# Side-chain replacements in an antibody against a glutaredoxin domain

A protein surface that mixes charged, polar and hydrophobic groups poses a problem of balance: a binder must displace water from it while compensating for the polar interactions that are lost. The target here, a glutaredoxin domain-containing protein, presents such a surface across its helices and loops, and the binder is an antibody Fv. Every structure and binding outcome below is computed rather than measured.

Target sequence: MRRSGMRVVATVSVLSLIFLYWNWRGVRVGPTGVEASNSVSAFVQNAIYSNRITIFSKSYCPYCLRAKRTFADLNEHPFVVELDLRDDGYQIQSVLLDLVGRSTVPQVFVNGKHIGGSDDLRAAAQSGELQKLLSST

Starting design: VH: EVQLVQSGAEVKKPGSSVKVSCKASGGISDFFYYSWVRQAPGQGLEWMGVIFPALDTTNYAQKFQGRVTITADESTSTAYMELSSLRSEDTAVYYCARDDDDEPGKIYWGQGTLVTVSS VL: NFMLTQPHSVSESPGKTVTISCTRSSGSIAFEYVQWYQQRPGSAPTTVIYEDSKRSSGVPDRFSGSIDSSSNSASLTISGLKTEDEADYYCQSGDNKKPPLVFGGGTKLTVL

Heavy- and light-chain residues carry the prefixes H: and L:, and target residues have none. Numbering is sequential along each chain and follows no antibody scheme. Each mutant is built on, and compared with, the best design so far, called the reference.

## H:p.Leu55Lys + H:p.Asp101Leu

With this pair of replacements, predicted binding rises. The starting design cannot be placed reliably on the target, so there are no earlier contacts to compare. In the mutant, H:Leu101 in CDR-H3 rests against Pro62 and forms a backbone hydrogen bond to Arg66, while H:Lys55 in CDR-H2 only grazes Leu65. Leucine plausibly suits the nonpolar proline ring, although neither replacement is tested alone. The mutant becomes the reference.

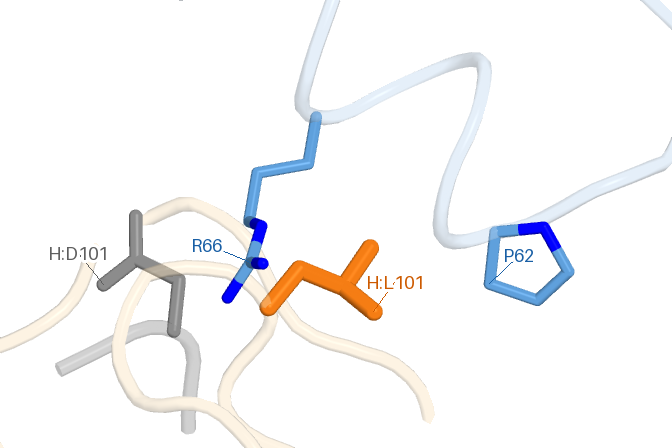
H:p.Asp101Leu near Pro62 and Arg66, with the old binder laid onto the new pose (old side chain gray, new side chain orange, target residues blue). Dashes in these pictures mark polar contacts in a single prediction; the text follows the consensus of the predictions, so the two can differ.

## L:p.Glu32His

With L:p.Glu32His, the antibody is predicted to rank far below the reference. L:Glu32 in CDR-L1 forms a salt bridge with Lys58 and a hydrogen bond to Tyr60, both in a target loop. The mutant has no dependable binding geometry, probably because histidine lacks the negative charge that pairs with the lysine. Glutamate is retained.

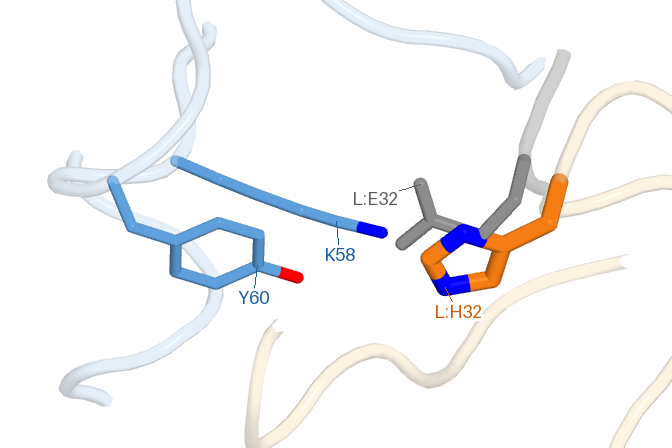
L:p.Glu32His beside Lys58 and Tyr60.

## L:p.Asn96Asp

For modelled binding, L:p.Asn96Asp is about neutral. L:Asn96 in CDR-L3 hydrogen-bonds to Lys58 and, through its backbone, to Tyr60. Aspartate makes just a backbone hydrogen bond to Lys58, and elsewhere H:Pro104 loses its packing against Arg122. The added negative charge thus yields no salt bridge despite the nearby lysine, and the reference is unchanged.

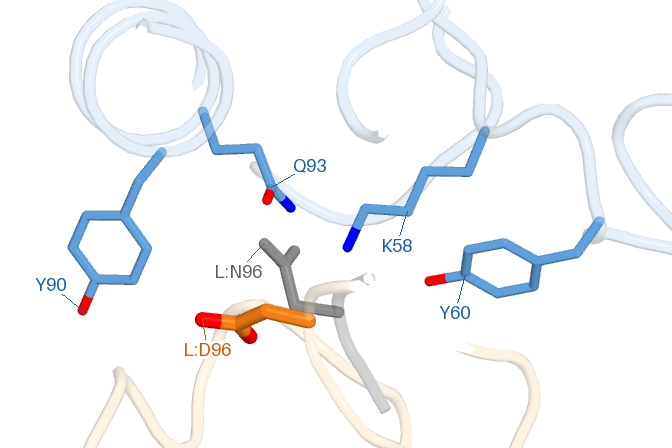
L:p.Asn96Asp among Lys58, Tyr60, Tyr90 and Gln93.

## L:p.Glu32Trp + L:p.Glu51Arg

When both glutamates are replaced, predicted binding drops sharply. L:Glu51 in CDR-L2 lies near the like-charged Asp119, so arginine might seem a better partner. Tryptophan, however, removes the L:Glu32 carboxylate that engages Lys58 and Tyr60, and no reliable complex emerges. That loss could suffice to explain the result, leaving the effect of arginine unknown. Neither replacement is kept.

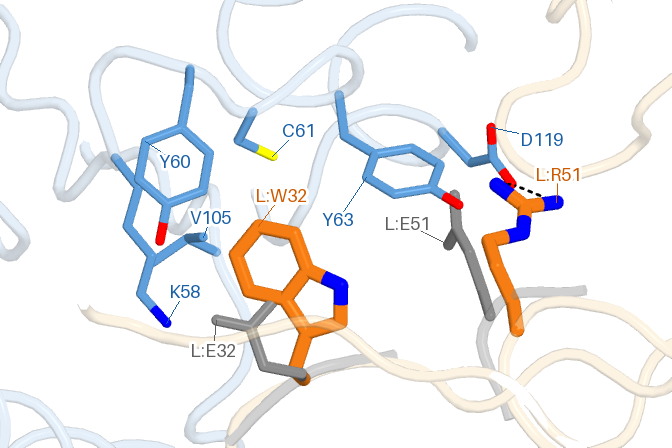
L:p.Glu32Trp + L:p.Glu51Arg with Lys58, Tyr60, Tyr63 and Asp119.

## H:p.Tyr33Lys

This mutant likely ranks far below the reference in computed binding. H:Tyr33 in CDR-H1 lies against Pro62, whereas the lysine mutant cannot be positioned with confidence. A charged group is probably costly beside a proline ring, which offers it no compensating interaction. The replacement is discarded.

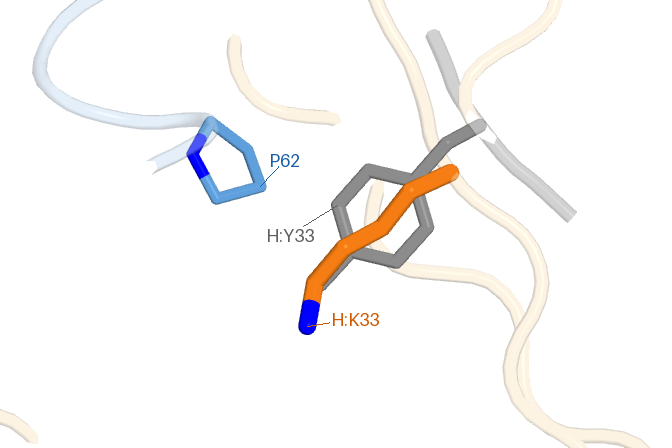
H:p.Tyr33Lys beside Pro62.

## L:p.Glu32Gln + L:p.Lys98Leu

This combination is predicted to be strongly detrimental. In the reference, L:Lys98 in CDR-L3 merely brushes Tyr60, while L:Glu32 bonds to both Lys58 and Tyr60. The mutant's placement is uncertain. Glutamine preserves the size of glutamate and can still form hydrogen bonds, so the result again points to charge, although the leucine may contribute. The reference stands.

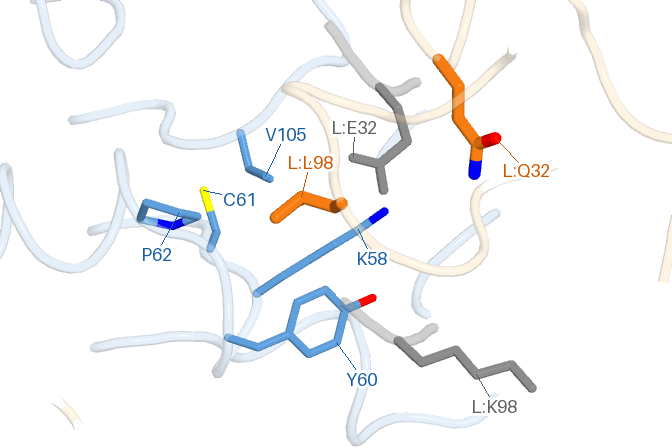
L:p.Glu32Gln + L:p.Lys98Leu near Lys58, Tyr60, Cys61 and Pro62.

## L:p.Tyr33Ala + L:p.Tyr50Leu

With these two tyrosines replaced, modelled binding holds roughly steady. L:Tyr33 in CDR-L1 packs against Thr104 and hydrogen-bonds to it, whereas alanine scarcely reaches it. The framework residue L:Tyr50 lightly contacts Tyr63 and Asp119, and leucine keeps only the touch on Tyr63. Both rings appear dispensable in this setting, but their removal brings no gain and is not adopted.

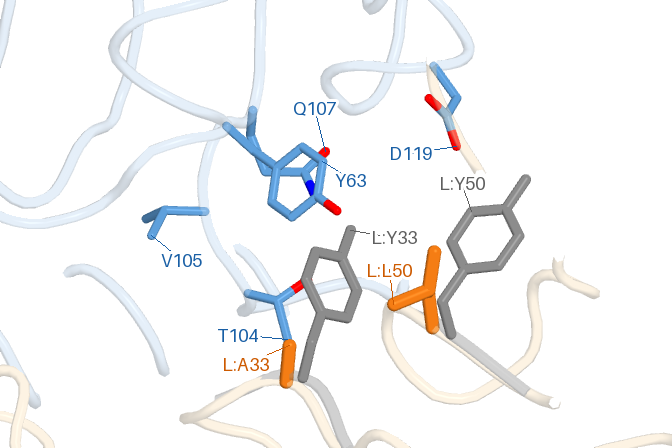
L:p.Tyr33Ala + L:p.Tyr50Leu with Tyr63, Thr104 and Asp119.

## L:p.Ser28Arg + L:p.Ala30Val

With these CDR-L1 replacements, the antibody is expected to rank above the reference. L:Ser28 grazes Tyr90, and the longer arginine instead makes glancing contact with Ser94 and Leu97. L:Val30 preserves alanine's backbone hydrogen bond to Ser103, while the packing of H:Pro104 against Arg122 disappears. These contacts do not readily explain the gain. Both replacements pass into the new reference.

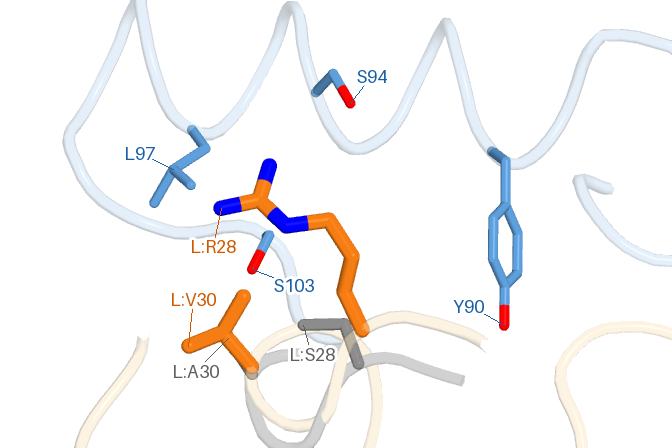
L:p.Ser28Arg + L:p.Ala30Val beside Tyr90, Ser94, Leu97 and Ser103.

## H:p.Leu101Asp + L:p.Lys97Arg

For predicted binding, this pair is highly detrimental. H:Leu101 covers Pro62 and Tyr63. The restored aspartate gives up both, but keeps the backbone hydrogen bond to Arg66 and adds packing and a salt bridge there. In CDR-L3, L:Lys97 hydrogen-bonds to the Arg86 backbone, whereas arginine only skims Tyr60 and Asp84. The new salt bridge apparently cannot offset these losses, whose separate effects are unresolved. Neither replacement is carried forward.

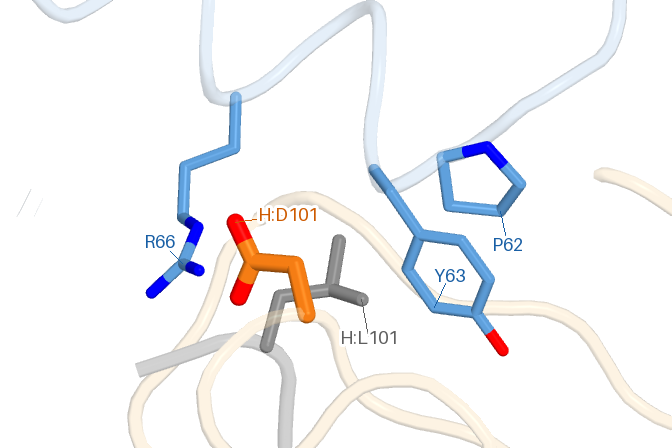
H:p.Leu101Asp with Pro62, Tyr63 and Arg66.

## H:p.Tyr33Thr

With H:p.Tyr33Thr, computed binding rises. Threonine maintains tyrosine's contact with Pro62. In addition, H:Phe52 now packs against Pro62, H:Lys55 settles onto Leu65, and L:Asn96 gains a backbone hydrogen bond to Lys58. Taken with the lysine mutant, this suggests that the position prefers an uncharged residue, and that a smaller one lets its neighbours approach the target. This mutant becomes the reference.

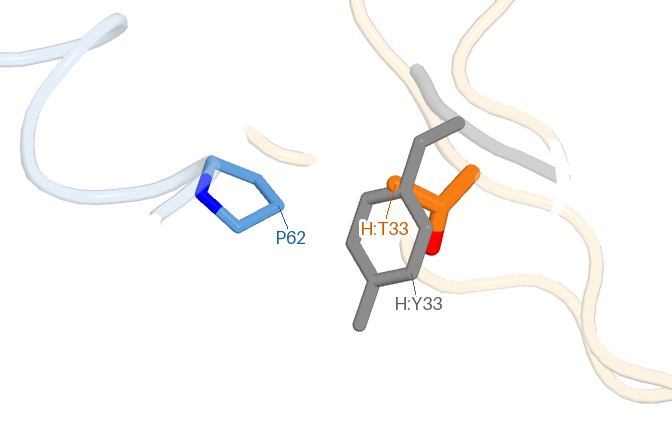
H:p.Tyr33Thr beside Pro62.

## L:p.Pro100Ile

The L:p.Pro100Ile mutant is predicted to rank above the reference. Neither proline nor isoleucine at this CDR-L3 position makes lasting contact with the target. Elsewhere, H:Asp102 gains a salt bridge with Arg122, while L:Asp95 and L:Asn96 lose backbone hydrogen bonds to Tyr60. The benefit is presumably indirect, perhaps through a change in loop conformation once the proline constraint is lifted. Isoleucine is carried forward.

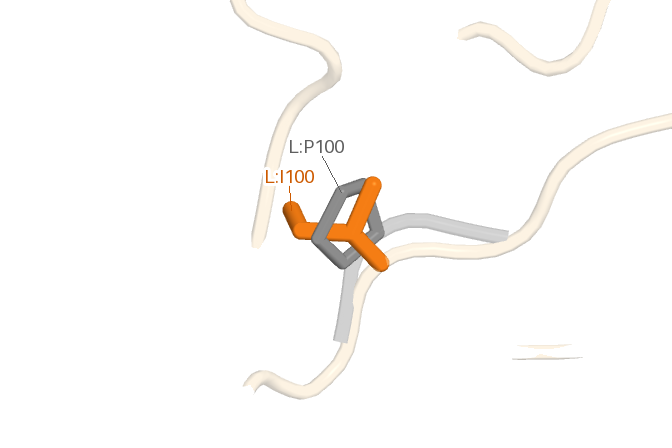
L:p.Pro100Ile, with no target residue near enough to be drawn.

## H:p.Phe31Gln

As far as modelled binding goes, H:p.Phe31Gln is detrimental. H:Phe31 in CDR-H1 lies across Leu65, Arg66 and Arg69 on a target helix, whereas glutamine makes only marginal contact with the arginines. Despite its charge, this patch seems to favor a nonpolar partner, which can meet the leucine and the aliphatic stems of the arginines. Glutamine is not kept.

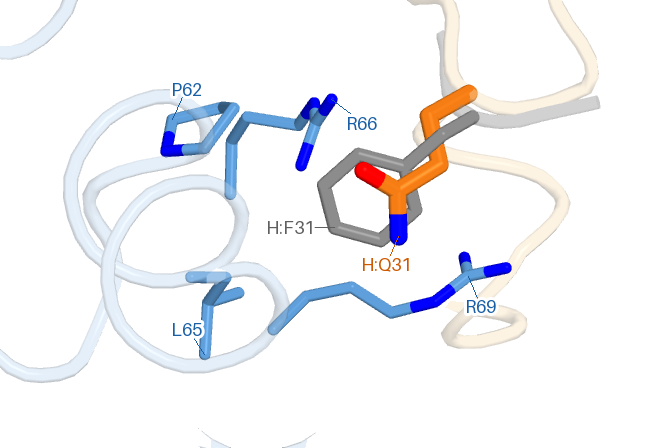
H:p.Phe31Gln facing Pro62, Leu65, Arg66 and Arg69.

## L:p.Phe31Ser

With L:p.Phe31Ser, predicted binding drops steeply. L:Phe31 in CDR-L1 nestles against Tyr90, Gln93 and Ser103 and forms a backbone hydrogen bond to Gln93. Serine only brushes Gln93, Ser103 and Thr104. The H:Leu101 hydrogen bond to Arg66 and the H:Asp102 salt bridge with Arg122 also disappear. New hydrogen bonds from L:Arg28 to Tyr90 and from L:Asn96 to Tyr60 appear unable to make up for the ring, so phenylalanine stays.

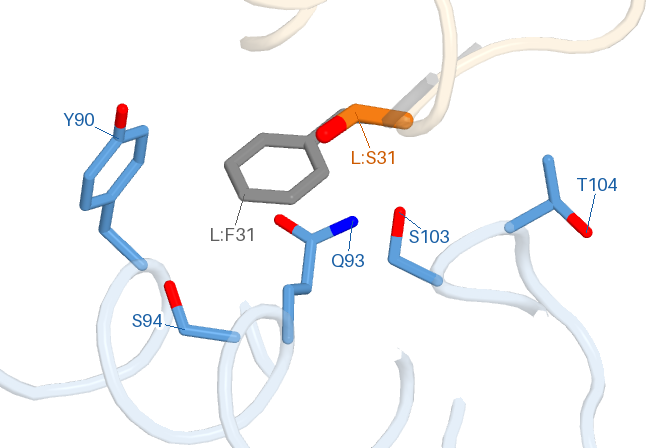
L:p.Phe31Ser among Tyr90, Gln93, Ser94, Ser103 and Thr104.

## H:p.Asp102Met + L:p.Val30Tyr

This double mutant is expected to rank far below the reference. In CDR-H3, methionine keeps the backbone hydrogen bond to Arg122 and adds packing against Arg66, but forfeits aspartate's salt bridge with Arg122. L:Tyr30 reproduces valine's contacts with Leu97 and Ser103. Elsewhere, L:Lys97 gains a hydrogen bond to the Arg86 backbone and H:Asp99 loses its packing against Tyr63. The missing charge pair is a plausible cause, though tyrosine's bulk cannot be excluded. The reference is retained.

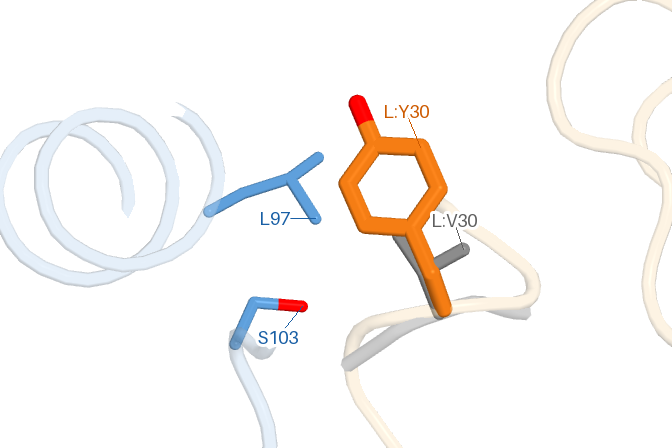
L:p.Val30Tyr beside Leu97 and Ser103.

## H:p.Phe31Ile

For computed binding, H:p.Phe31Ile is beneficial. Isoleucine preserves phenylalanine's packing against Leu65, Arg66 and Arg69 and extends it to Pro62, which H:Thr33 relinquishes. H:Lys106 takes over packing and hydrogen bonding at Tyr63 from H:Asp99, and L:Arg28 gains a backbone hydrogen bond to Tyr90. Together with the glutamine result, this implies a preference for hydrophobicity, with a branched side chain perhaps fitting the helix better than a flat ring. The replacement is kept.

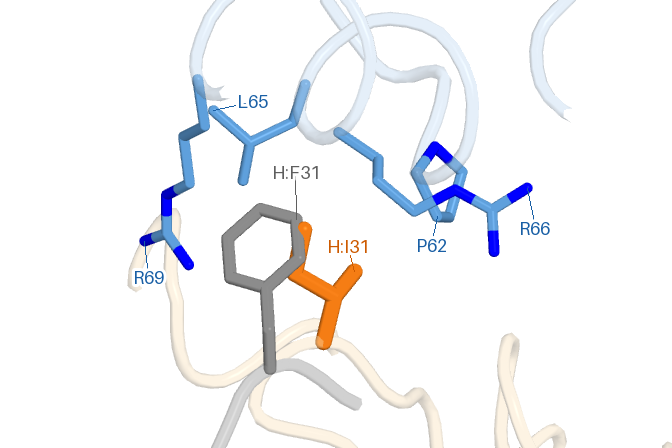
H:p.Phe31Ile facing Pro62, Leu65, Arg66 and Arg69.

## H:p.Phe52Val + L:p.Phe31Thr

When these phenylalanines are replaced, predicted binding falls markedly. H:Phe52 in CDR-H2 covers Pro62 and Leu65, whereas valine has no persistent contact. L:Thr31 retains the backbone hydrogen bond to Gln93 but loses the ring's packing against Tyr90, Gln93, Ser94 and Ser103. Hydrogen bonds from L:Glu51 to Tyr63 and from L:Asn96 to Tyr60 and Gln93 also vanish. The serine mutant suggests that the light-chain change could suffice, so valine's share is uncertain. Neither is adopted.

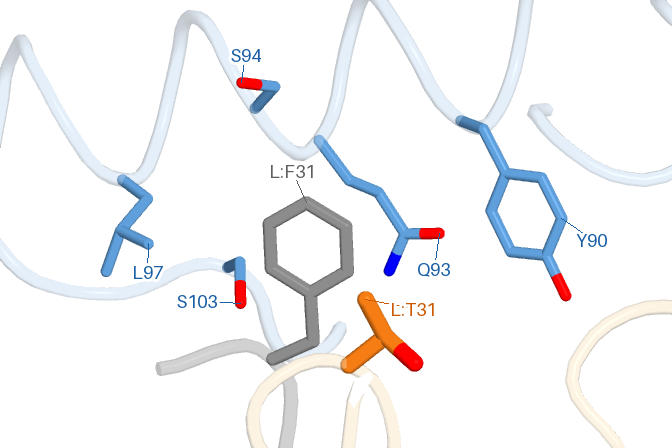
L:p.Phe31Thr among Tyr90, Gln93, Ser94, Leu97 and Ser103.

## The resulting design

The best design overall is the reference obtained with H:p.Phe31Ile. It carries H:p.Phe31Ile + H:p.Tyr33Thr + H:p.Leu55Lys + H:p.Asp101Leu + L:p.Ser28Arg + L:p.Ala30Val + L:p.Pro100Ile. It ranks far above the starting design in predicted binding, and its interface is modelled with confidence.

Final design: VH: EVQLVQSGAEVKKPGSSVKVSCKASGGISDIFTYSWVRQAPGQGLEWMGVIFPAKDTTNYAQKFQGRVTITADESTSTAYMELSSLRSEDTAVYYCARDDLDEPGKIYWGQGTLVTVSS VL: NFMLTQPHSVSESPGKTVTISCTRSSGRIVFEYVQWYQQRPGSAPTTVIYEDSKRSSGVPDRFSGSIDSSSNSASLTISGLKTEDEADYYCQSGDNKKPILVFGGGTKLTVL

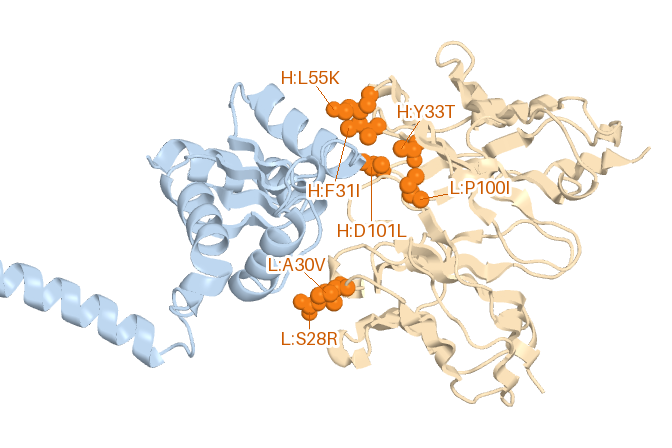
The whole final complex, with the target pale blue, the binder pale orange and the side chains that differ from the start shown as orange spheres.

## What the target asks of a binder

The predictions favor nonpolar coverage of the helix bearing Pro62, Tyr63, Leu65, Arg66 and Arg69. H:Ile31, H:Phe52 and H:Leu101 provide it, with a small, uncharged neighbour at H:Thr33. On the light chain, they favor a large hydrophobic ring, L:Phe31, against Tyr90, Gln93, Ser94 and Ser103.

They also favor specifically placed acids, above all L:Glu32 opposite Lys58, and probably H:Asp102, which pairs with Arg66 and Arg122 in the final model. Further polar contacts join H:Lys106 and L:Glu51 to Tyr63, L:Lys54 to Asp119, L:Asn96 to Lys58, Tyr60 and Gln93, and L:Lys97 to the Arg86 backbone, although none is shown to be essential.

The models argue against neutralizing L:Glu32, exchanging L:Phe31 for a small polar residue, or putting lysine in place of H:Thr33 or glutamine in place of H:Ile31. Paired replacements suggest similar caution about charging H:Leu101 or neutralizing H:Asp102. On this surface, the predictions favor preserving hydrophobic packing and established charge pairs over trading them for new contacts.